Researcher: What surface does this 63-residue minibinder cover on its target, a DUF1573 domain-containing protein from Alistipes?

Target: MDRDSISNQYREHAITWFESNTAPLYTYLNAELLQSDTTKTAKIEFDTKMVDFGEISIKAPNKKVIKYSNTGNAPLVIVSALTSCSCIKVTWEQKPLLTGQVGEICITYNGSEENLGAFNRSIILITNATKRNEILTAKGQATL

Starting binder: GRKYSKKETERRIRFYLKVLYPILVERLGDKKEAYRIVKNMEKKYLKNLDEGELFFIVKQFFN

The two are predicted to dock like this:
Amino acid sequence: MDRDSISNQYREHAITWFESNTAPLYTYLNAELLQSDTTKTAKIEFDTKMVDFGEISIKAPNKKVIKYSNTGNAPLVIVSALTSCSCIKVTWEQKPLLTGQVGEICITYNGSEENLGAFNRSIILITNATKRNEILTAKGQATL
Amino acid sequence: GRKYSKKETERRIRFYLKVLYPILVERLGDKKEAYRIVKNMEKKYLKNLDEGELFFIVKQFFN
């Protein structure tokens, strides 16, 4: 597939996103626009990369928050989160995070009786920062 | 819109994940976690058939 043709398609669609606030296509526009200005990059920093739920009941909502910030000079977008268990749900604000702003990543544990006991699950966070992926960890002890 | 048949889209999804697996093994240092991630992704993407999103995600590991 022609690289220039793909880039043009994403630019046009991502411009529409900017007006309509569509995060996945904004990620592509942000990368393409910033390539012509190599001095502009997003950079993500976390308050912690591991959350420990401790002992929790699967019958209760279980949430933990990781705060992150954009320490770069271009808008920061979290593209996706890959988890090693469907029991871990990861959510975040899809709007781009501007330089110096702070965002929250919410990690929710939705276990079942089949998943009781100790857990130590990986989360791979995909972003538009220079280091494109970050590993986060969620652990705890799930009980009834 | 999808420009491939459902079967071809599923084949492409499985191929992208086959490519991704060894990269995740190296990144995580843990074959079991890498496999769990790939299986979780497979479940999602065979359901929603969004191969374009998956391709974009996998591409982010080839910077």

Modeller: It covers hydrophobic strands with a polar rim. Binder Leu28, Ile37, Met41, Phe56, Ile57 and Phe61 lie over target Val79, Leu82, Ile124, Ile126 and Ile135, while binder Arg27, Glu33, Asn40 and Gln60 supply hydrogen bonds. Every structure and binding outcome here is computed, not measured.

Researcher: If R2K/R27K/L28I/M41L were built, would it beat the starting design?

Modeller: Probably not; they are predicted to be even, so the start stays. In helix 1, Lys27 rests against target Asn133 without arginine's hydrogen bond, and Ile28 keeps target Ile124 but loses Ile135. Binder Leu41 covers target Leu82 as methionine does, and Lys2 only grazes the target.

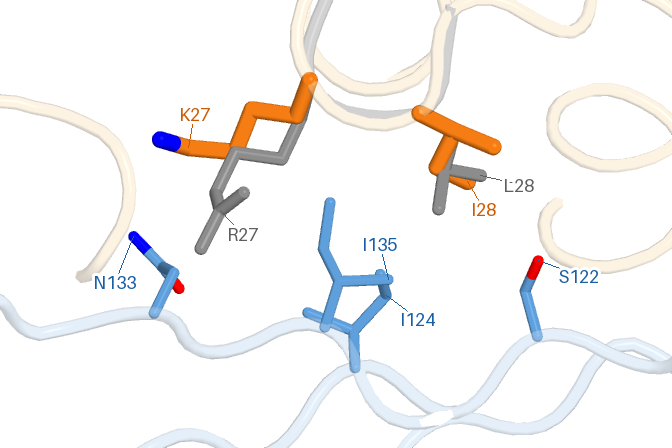
R27K and L28I near target Ile124, Asn133 and Ile135, with old side chains gray, new ones orange and target residues blue. Here and below, any dashes link polar atoms that lie close in one sampled model; the description keeps to bonds found in a majority of the models.

Researcher: Is G52K worth making?

Modeller: Not for binding; no change is expected, so it is left out. Lysine in helix 3 reaches target Leu25 and Tyr28 where glycine has no steady partner, but added contact need not mean added strength.

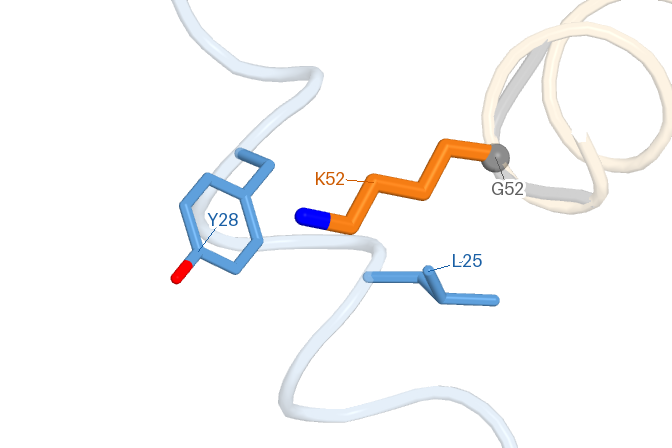
G52K beside target Leu25 and Tyr28.

Researcher: How should L28I/E53K rank against the start?

Modeller: Above it in predicted binding, making it the best design so far. Ile28 again keeps only target Ile124, while Lys53 in helix 3 newly brushes target Val79 and Ser80. The binder shifts, and its Glu33 settles against target Arg121 and Ser122, losing a hydrogen bond to the latter. Neither mutation can be credited alone.

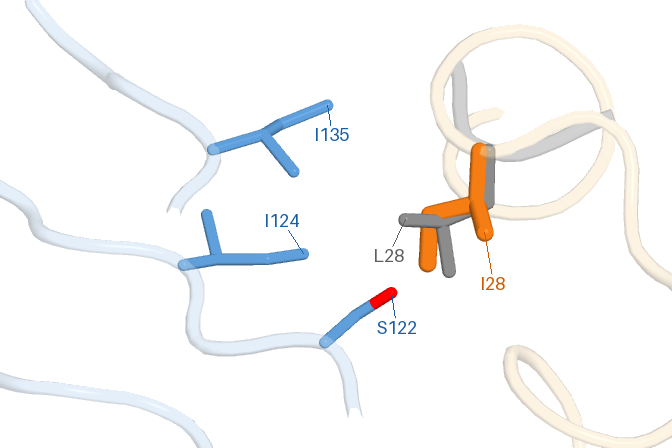
L28I near target Ser122, Ile124 and Ile135.

Researcher: Is N40L/M41Q/F55Q/F62N a gain or a loss?

Modeller: A large predicted loss, with no reliable placement of the binder. In helix 2, leucine cannot reproduce Asn40's hydrogen bonds to target Thr83. That may matter, though removing two phenylalanines could also unsettle helix 3.

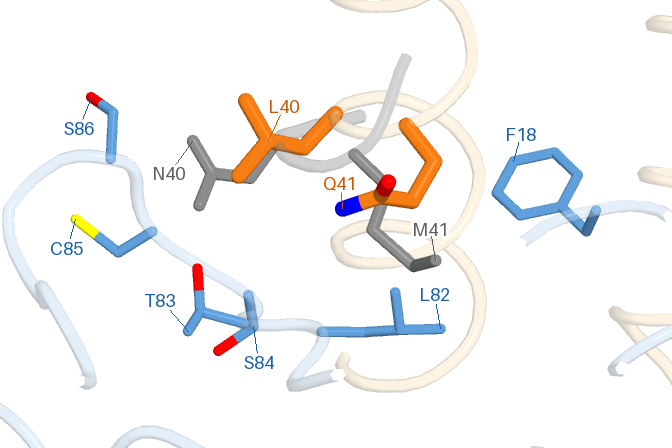
N40L and M41Q near target Leu82, Thr83 and Ser84.

Researcher: Which binds more strongly, E26L or the best design so far?

Modeller: The best design so far, by a wide predicted margin. The variant has no convincing bound arrangement. Glu26 in helix 1 has no steady target partner, so contacts don't explain this.

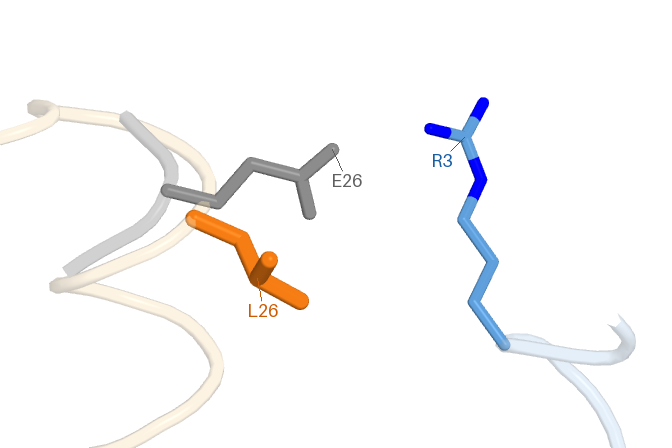
E26L overlaid on the earlier pose, with target Arg3.

Researcher: Would I23V/R36L/M41Q/F55R beat the best design so far?

Modeller: Most likely, yes; it is predicted to bind better, and all four carry forward. In helix 3, Phe55 only skims target Ala14, whereas Arg55 lies against target Phe18 and Thr22 and hydrogen-bonds to the backbone of Asn21. Binder Leu36 keeps target Ser84 while removing a positive charge near Arg121. Binder Gln41 still meets target Leu82, and Val23 stays off the interface. The pose shifts, and the credit cannot be divided here.

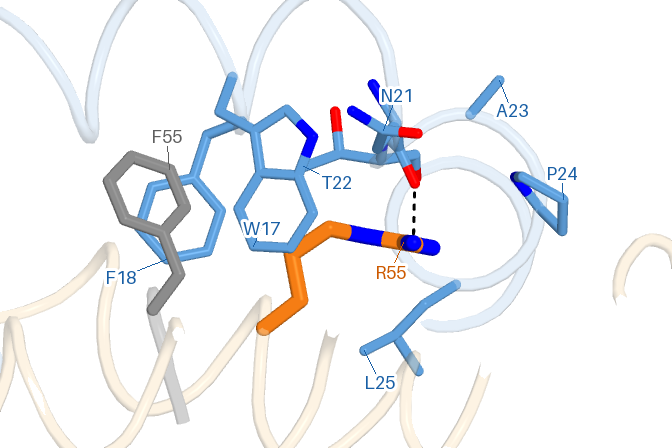
F55R near target Phe18, Asn21 and Thr22.

Researcher: What about R12E/F15W/L24Y/I57L? Worth it?

Modeller: Probably not; binding is predicted to fall sharply. Helix 1 positions 12 and 15 leave target Trp17 for Arg3, and binder Tyr24 hydrogen-bonds to target Glu19. Position 57 abandons target Ser80, Leu82 and Ile126 for Trp17 and Asn21. The new contacts apparently cannot replace that hold on the strands.

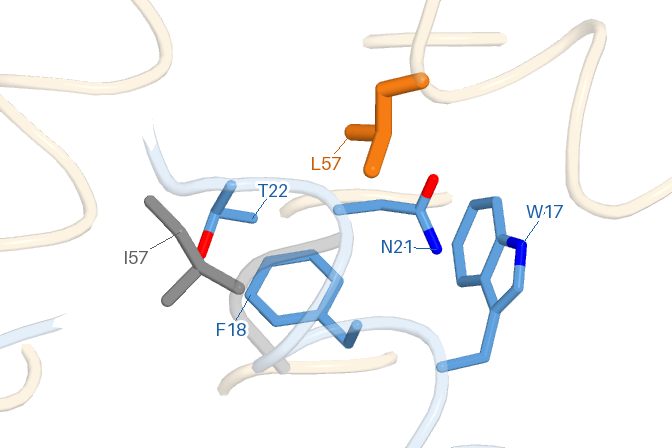
I57L near target Trp17 and Asn21.

Researcher: Where does E26Y/R27L/I57D/F62Y rank?

Modeller: Far below the best design so far, in a different modelled pose. Leu27 loses the hydrogen bonds to target Asn133, and Asp57 leaves target Leu82 and Ile126, plausibly because a charge suits that greasy patch poorly. The new tyrosines land on target Met1, Ile124, Lys95 and Pro96.

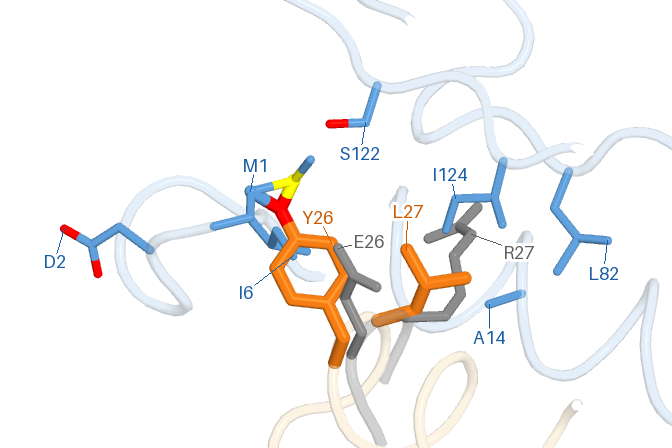
R27L and E26Y near target Met1, Ala14 and Ile124.

Researcher: Would you call K18R/E26I/E33N/F62M a gain or a loss?

Modeller: A heavy predicted loss, with no dependable pose. Glu33 in helix 2 forms a salt bridge with target Arg121, which neutral asparagine cannot keep. However, binder Glu26 also goes, and replacing it alone with leucine is already costly.

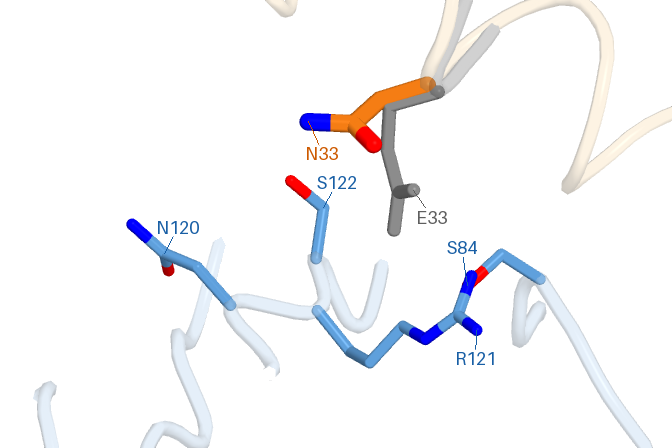
E33N overlaid on the earlier pose, near target Ser84, Arg121 and Ser122.

Researcher: Rank V19I/R27M/I37F/V58F against the best design so far.

Modeller: The variant is predicted to be much weaker. In helix 2, Ile37 touches target Ser84, while Phe37 spreads from target Leu82 across to Ile124, perhaps crowding its neighbours: binder Asn40 stops packing against target Thr83. Binder Met27 also lacks the hydrogen bonds to target Asn133, and position 58 trades target Phe18 for Ala14.

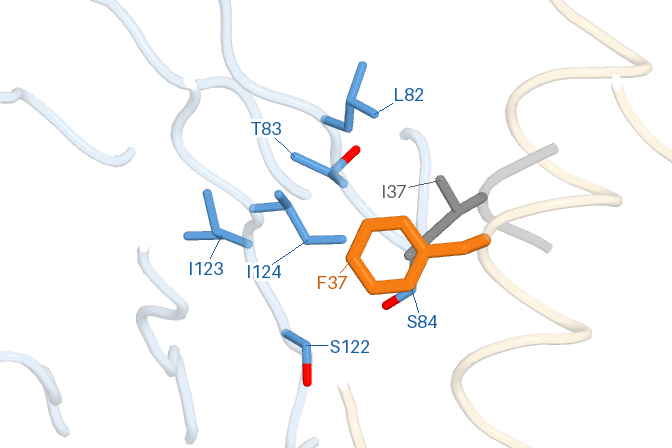
I37F among target Leu82, Thr83, Ser84 and Ile124.

Researcher: If built, would F15L/R27V/V58W/Q60D come out ahead?

Modeller: Probably not; it is expected to fall far short. In helix 3, Asp60 loses glutamine's contacts with target Ile126, Arg132 and Asn133, and Trp58 loses target Phe18. Binder Val27 touches target Asn133 without hydrogen bonding, so this rim seems to lose both its polar anchors.

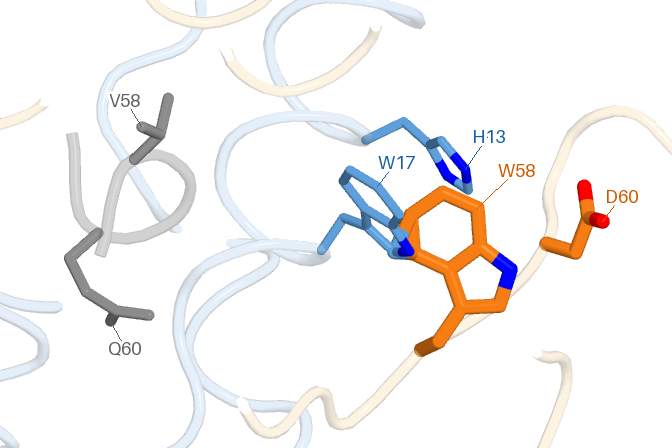
Q60D and V58W, with target His13 and Trp17.

Researcher: Is R55K/F56E worthwhile?

Modeller: Probably not; a steep drop in binding is predicted. Both helix 3 positions disengage, 55 from target Phe18, Asn21 and Thr22, and 56 from target Leu29 and Val79. Glutamate likely suits those last two hydrophobic partners poorly, though either mutation could contribute.

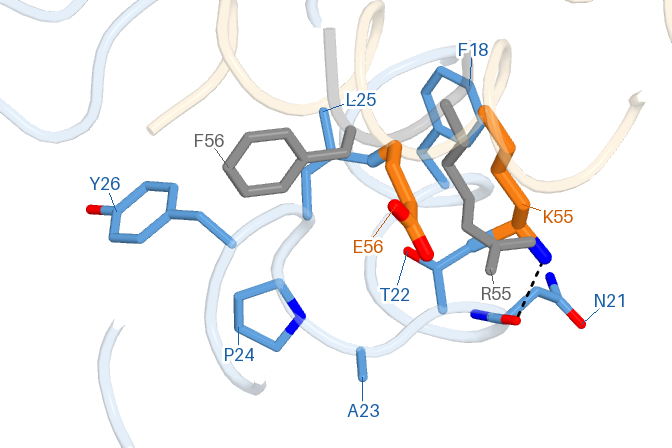
R55K and F56E, with target Phe18, Asn21 and Thr22.

Researcher: How should I37H be ranked?

Modeller: Far below the best design so far in predicted binding, with its placement uncertain. Binder Ile37 sits against target Ser84, beside the hydrophobic strands, where a polar ring may fit badly in both shape and chemistry.

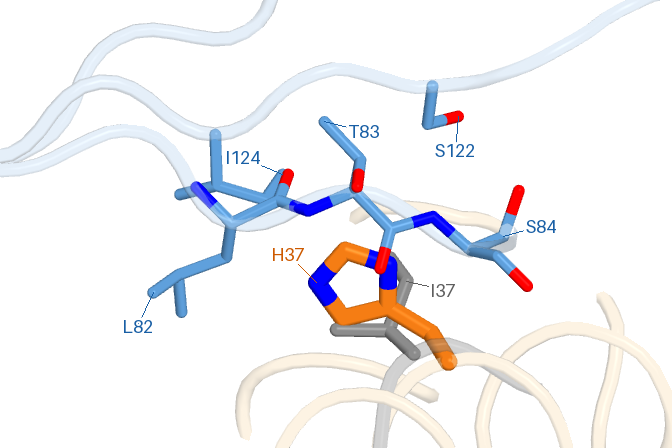
I37H overlaid on the earlier pose, near target Leu82, Ser84 and Ile124.

Researcher: Is L49G a gain or a loss, in your view?

Modeller: A predicted gain, and it becomes the best design so far. Neither residue at this loop position steadily touches the target, so the effect looks indirect. Glycine's flexibility may let helix 3 reseat: binder Lys53 and Phe56 gain target Tyr28, and Phe56 also reaches target Ala31.

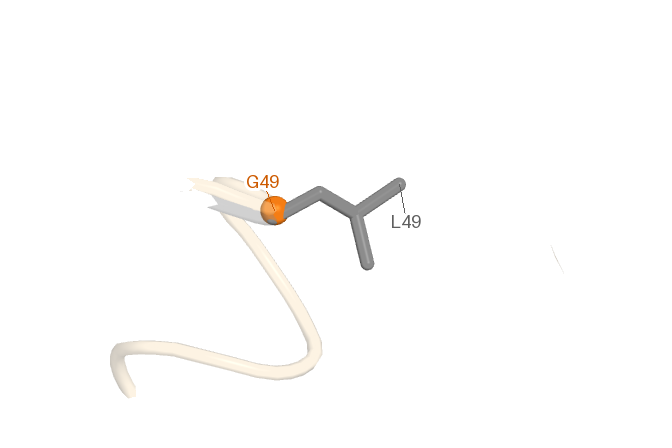
L49G, with no target residue close enough to draw.

Researcher: Which is stronger, L36R or the best design so far?

Modeller: Neither; their predicted binding looks equivalent, and leucine stays. Both touch target Ser84 from helix 2, and arginine's charge near target Arg121 seems tolerated. This suggests R36L is not the main source of the earlier gain.

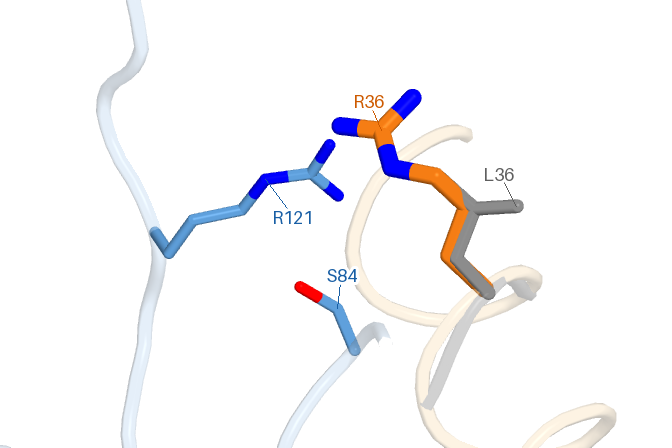
L36R beside target Ser84 and Arg121.

Researcher: Would F56R outdo the best design so far?

Modeller: Probably not; it is modelled as far weaker. Binder Phe56 nestles among target Tyr28, Ala31, Glu32, Gln35 and Val79, while arginine holds none of them, even the oppositely charged Glu32. The site appears to want a hydrophobic ring.

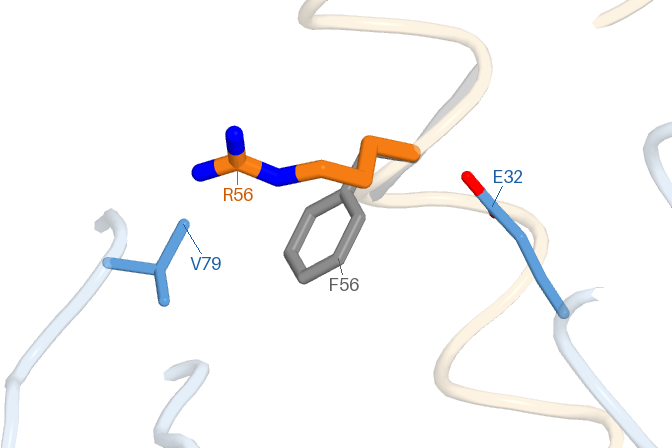
F56R with target Glu32 and Val79.

Researcher: Would N40I/I57F be worth it?

Modeller: Probably not; predicted binding falls a long way. Binder Ile40 touches target Ser84 and Cys85 but forfeits the hydrogen bonds to Thr83. The bulkier binder Phe57 trades target Leu82 for Val79 as the pose shifts. Either change could be responsible.

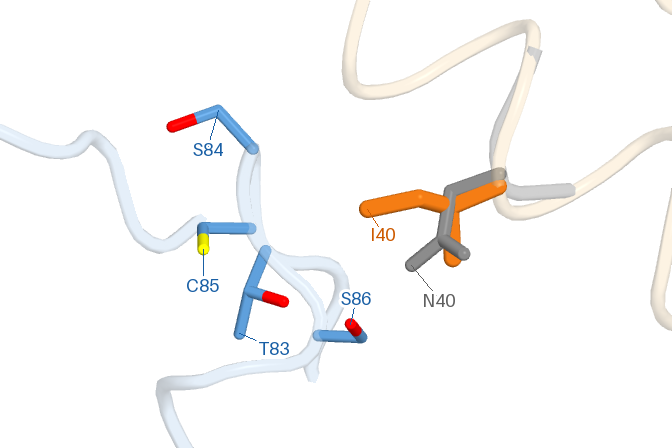
N40I near target Thr83, Ser84 and Cys85.

Researcher: Where would you place Q41I?

Modeller: Far below the best design so far, by prediction. Both residues meet target Leu82, but along helix 2, Glu33, Ile37 and Asn40 lose packing against target Arg121, Leu82 and Thr83, respectively. Since methionine and leucine seem tolerated here, isoleucine's branching next to the backbone is a likelier problem than its hydrophobicity.

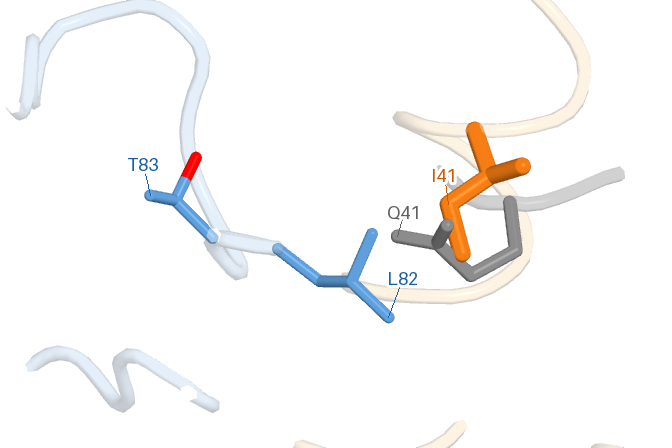
Q41I beside target Leu82 and Thr83.

Researcher: Does I37F/Y45F gain or lose?

Modeller: It is predicted to lose heavily. Binder Phe37 adds target Ile124, while Phe45 gives up a faint touch on target Ser80. As in the other Phe37 design, binder Leu36 and Asn40 lose packing against target Ser84 and Thr83, respectively. That suggests crowding, though neither design isolates it.

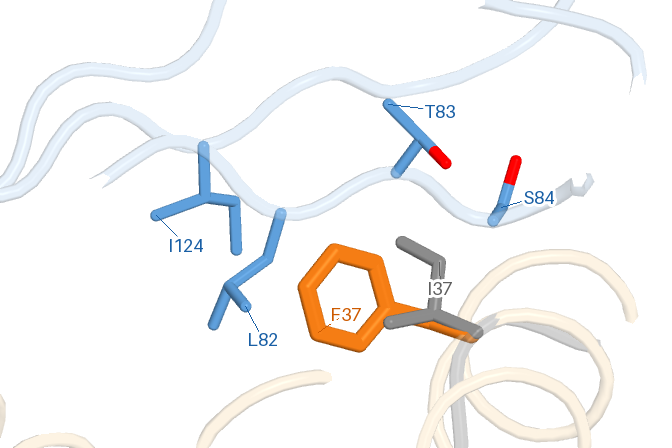
I37F near target Leu82, Thr83, Ser84 and Ile124.

Researcher: Which design is best overall?

Modeller: The one carrying I23V/L28I/R36L/M41Q/L49G/E53K/F55R, predicted to bind far better than the start, with a confidently modelled interface.

Final binder: GRKYSKKETERRIRFYLKVLYPVLVERIGDKKEAYLIVKNQEKKYLKNGDEGKLRFIVKQFFN

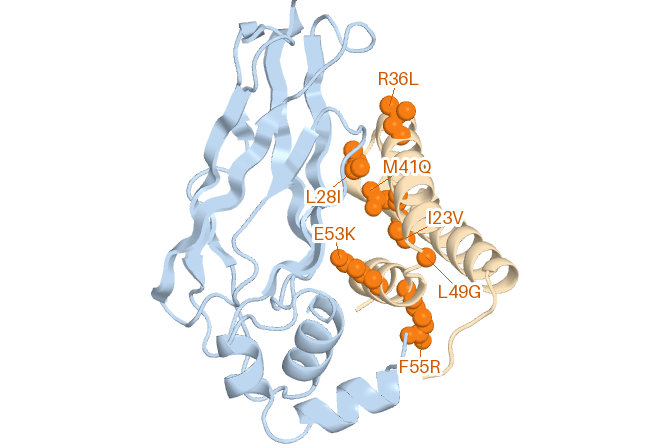
The final complex, with the target pale blue, the binder pale orange and side chains that differ from the start as orange spheres.

Researcher: What does this target want from a binder?

Modeller: The predictions favor a closely fitted hydrophobic center: binder Ile28, Ile37, Ile57 and Phe61 over target Leu82, Ile124 and Ile126, with aromatic binder Phe56 between target Val79 and the helix bearing Tyr28. Around it, they favor polar partners: binder Glu33 for target Arg121, Asn40 for target Thr83, Arg27 for target Asn133, and Gln60 for target Gln35 and Arg132. Glycine is favored at binder loop position 49, while position 36 accepts leucine or arginine.

Single mutations argue against arginine at binder position 56, histidine at 37, isoleucine at 41 and leucine at 26. Combined mutations warn, less directly, against phenylalanine at 37, replacing Ile57, and trading the rim's hydrogen bonds for hydrophobic contact.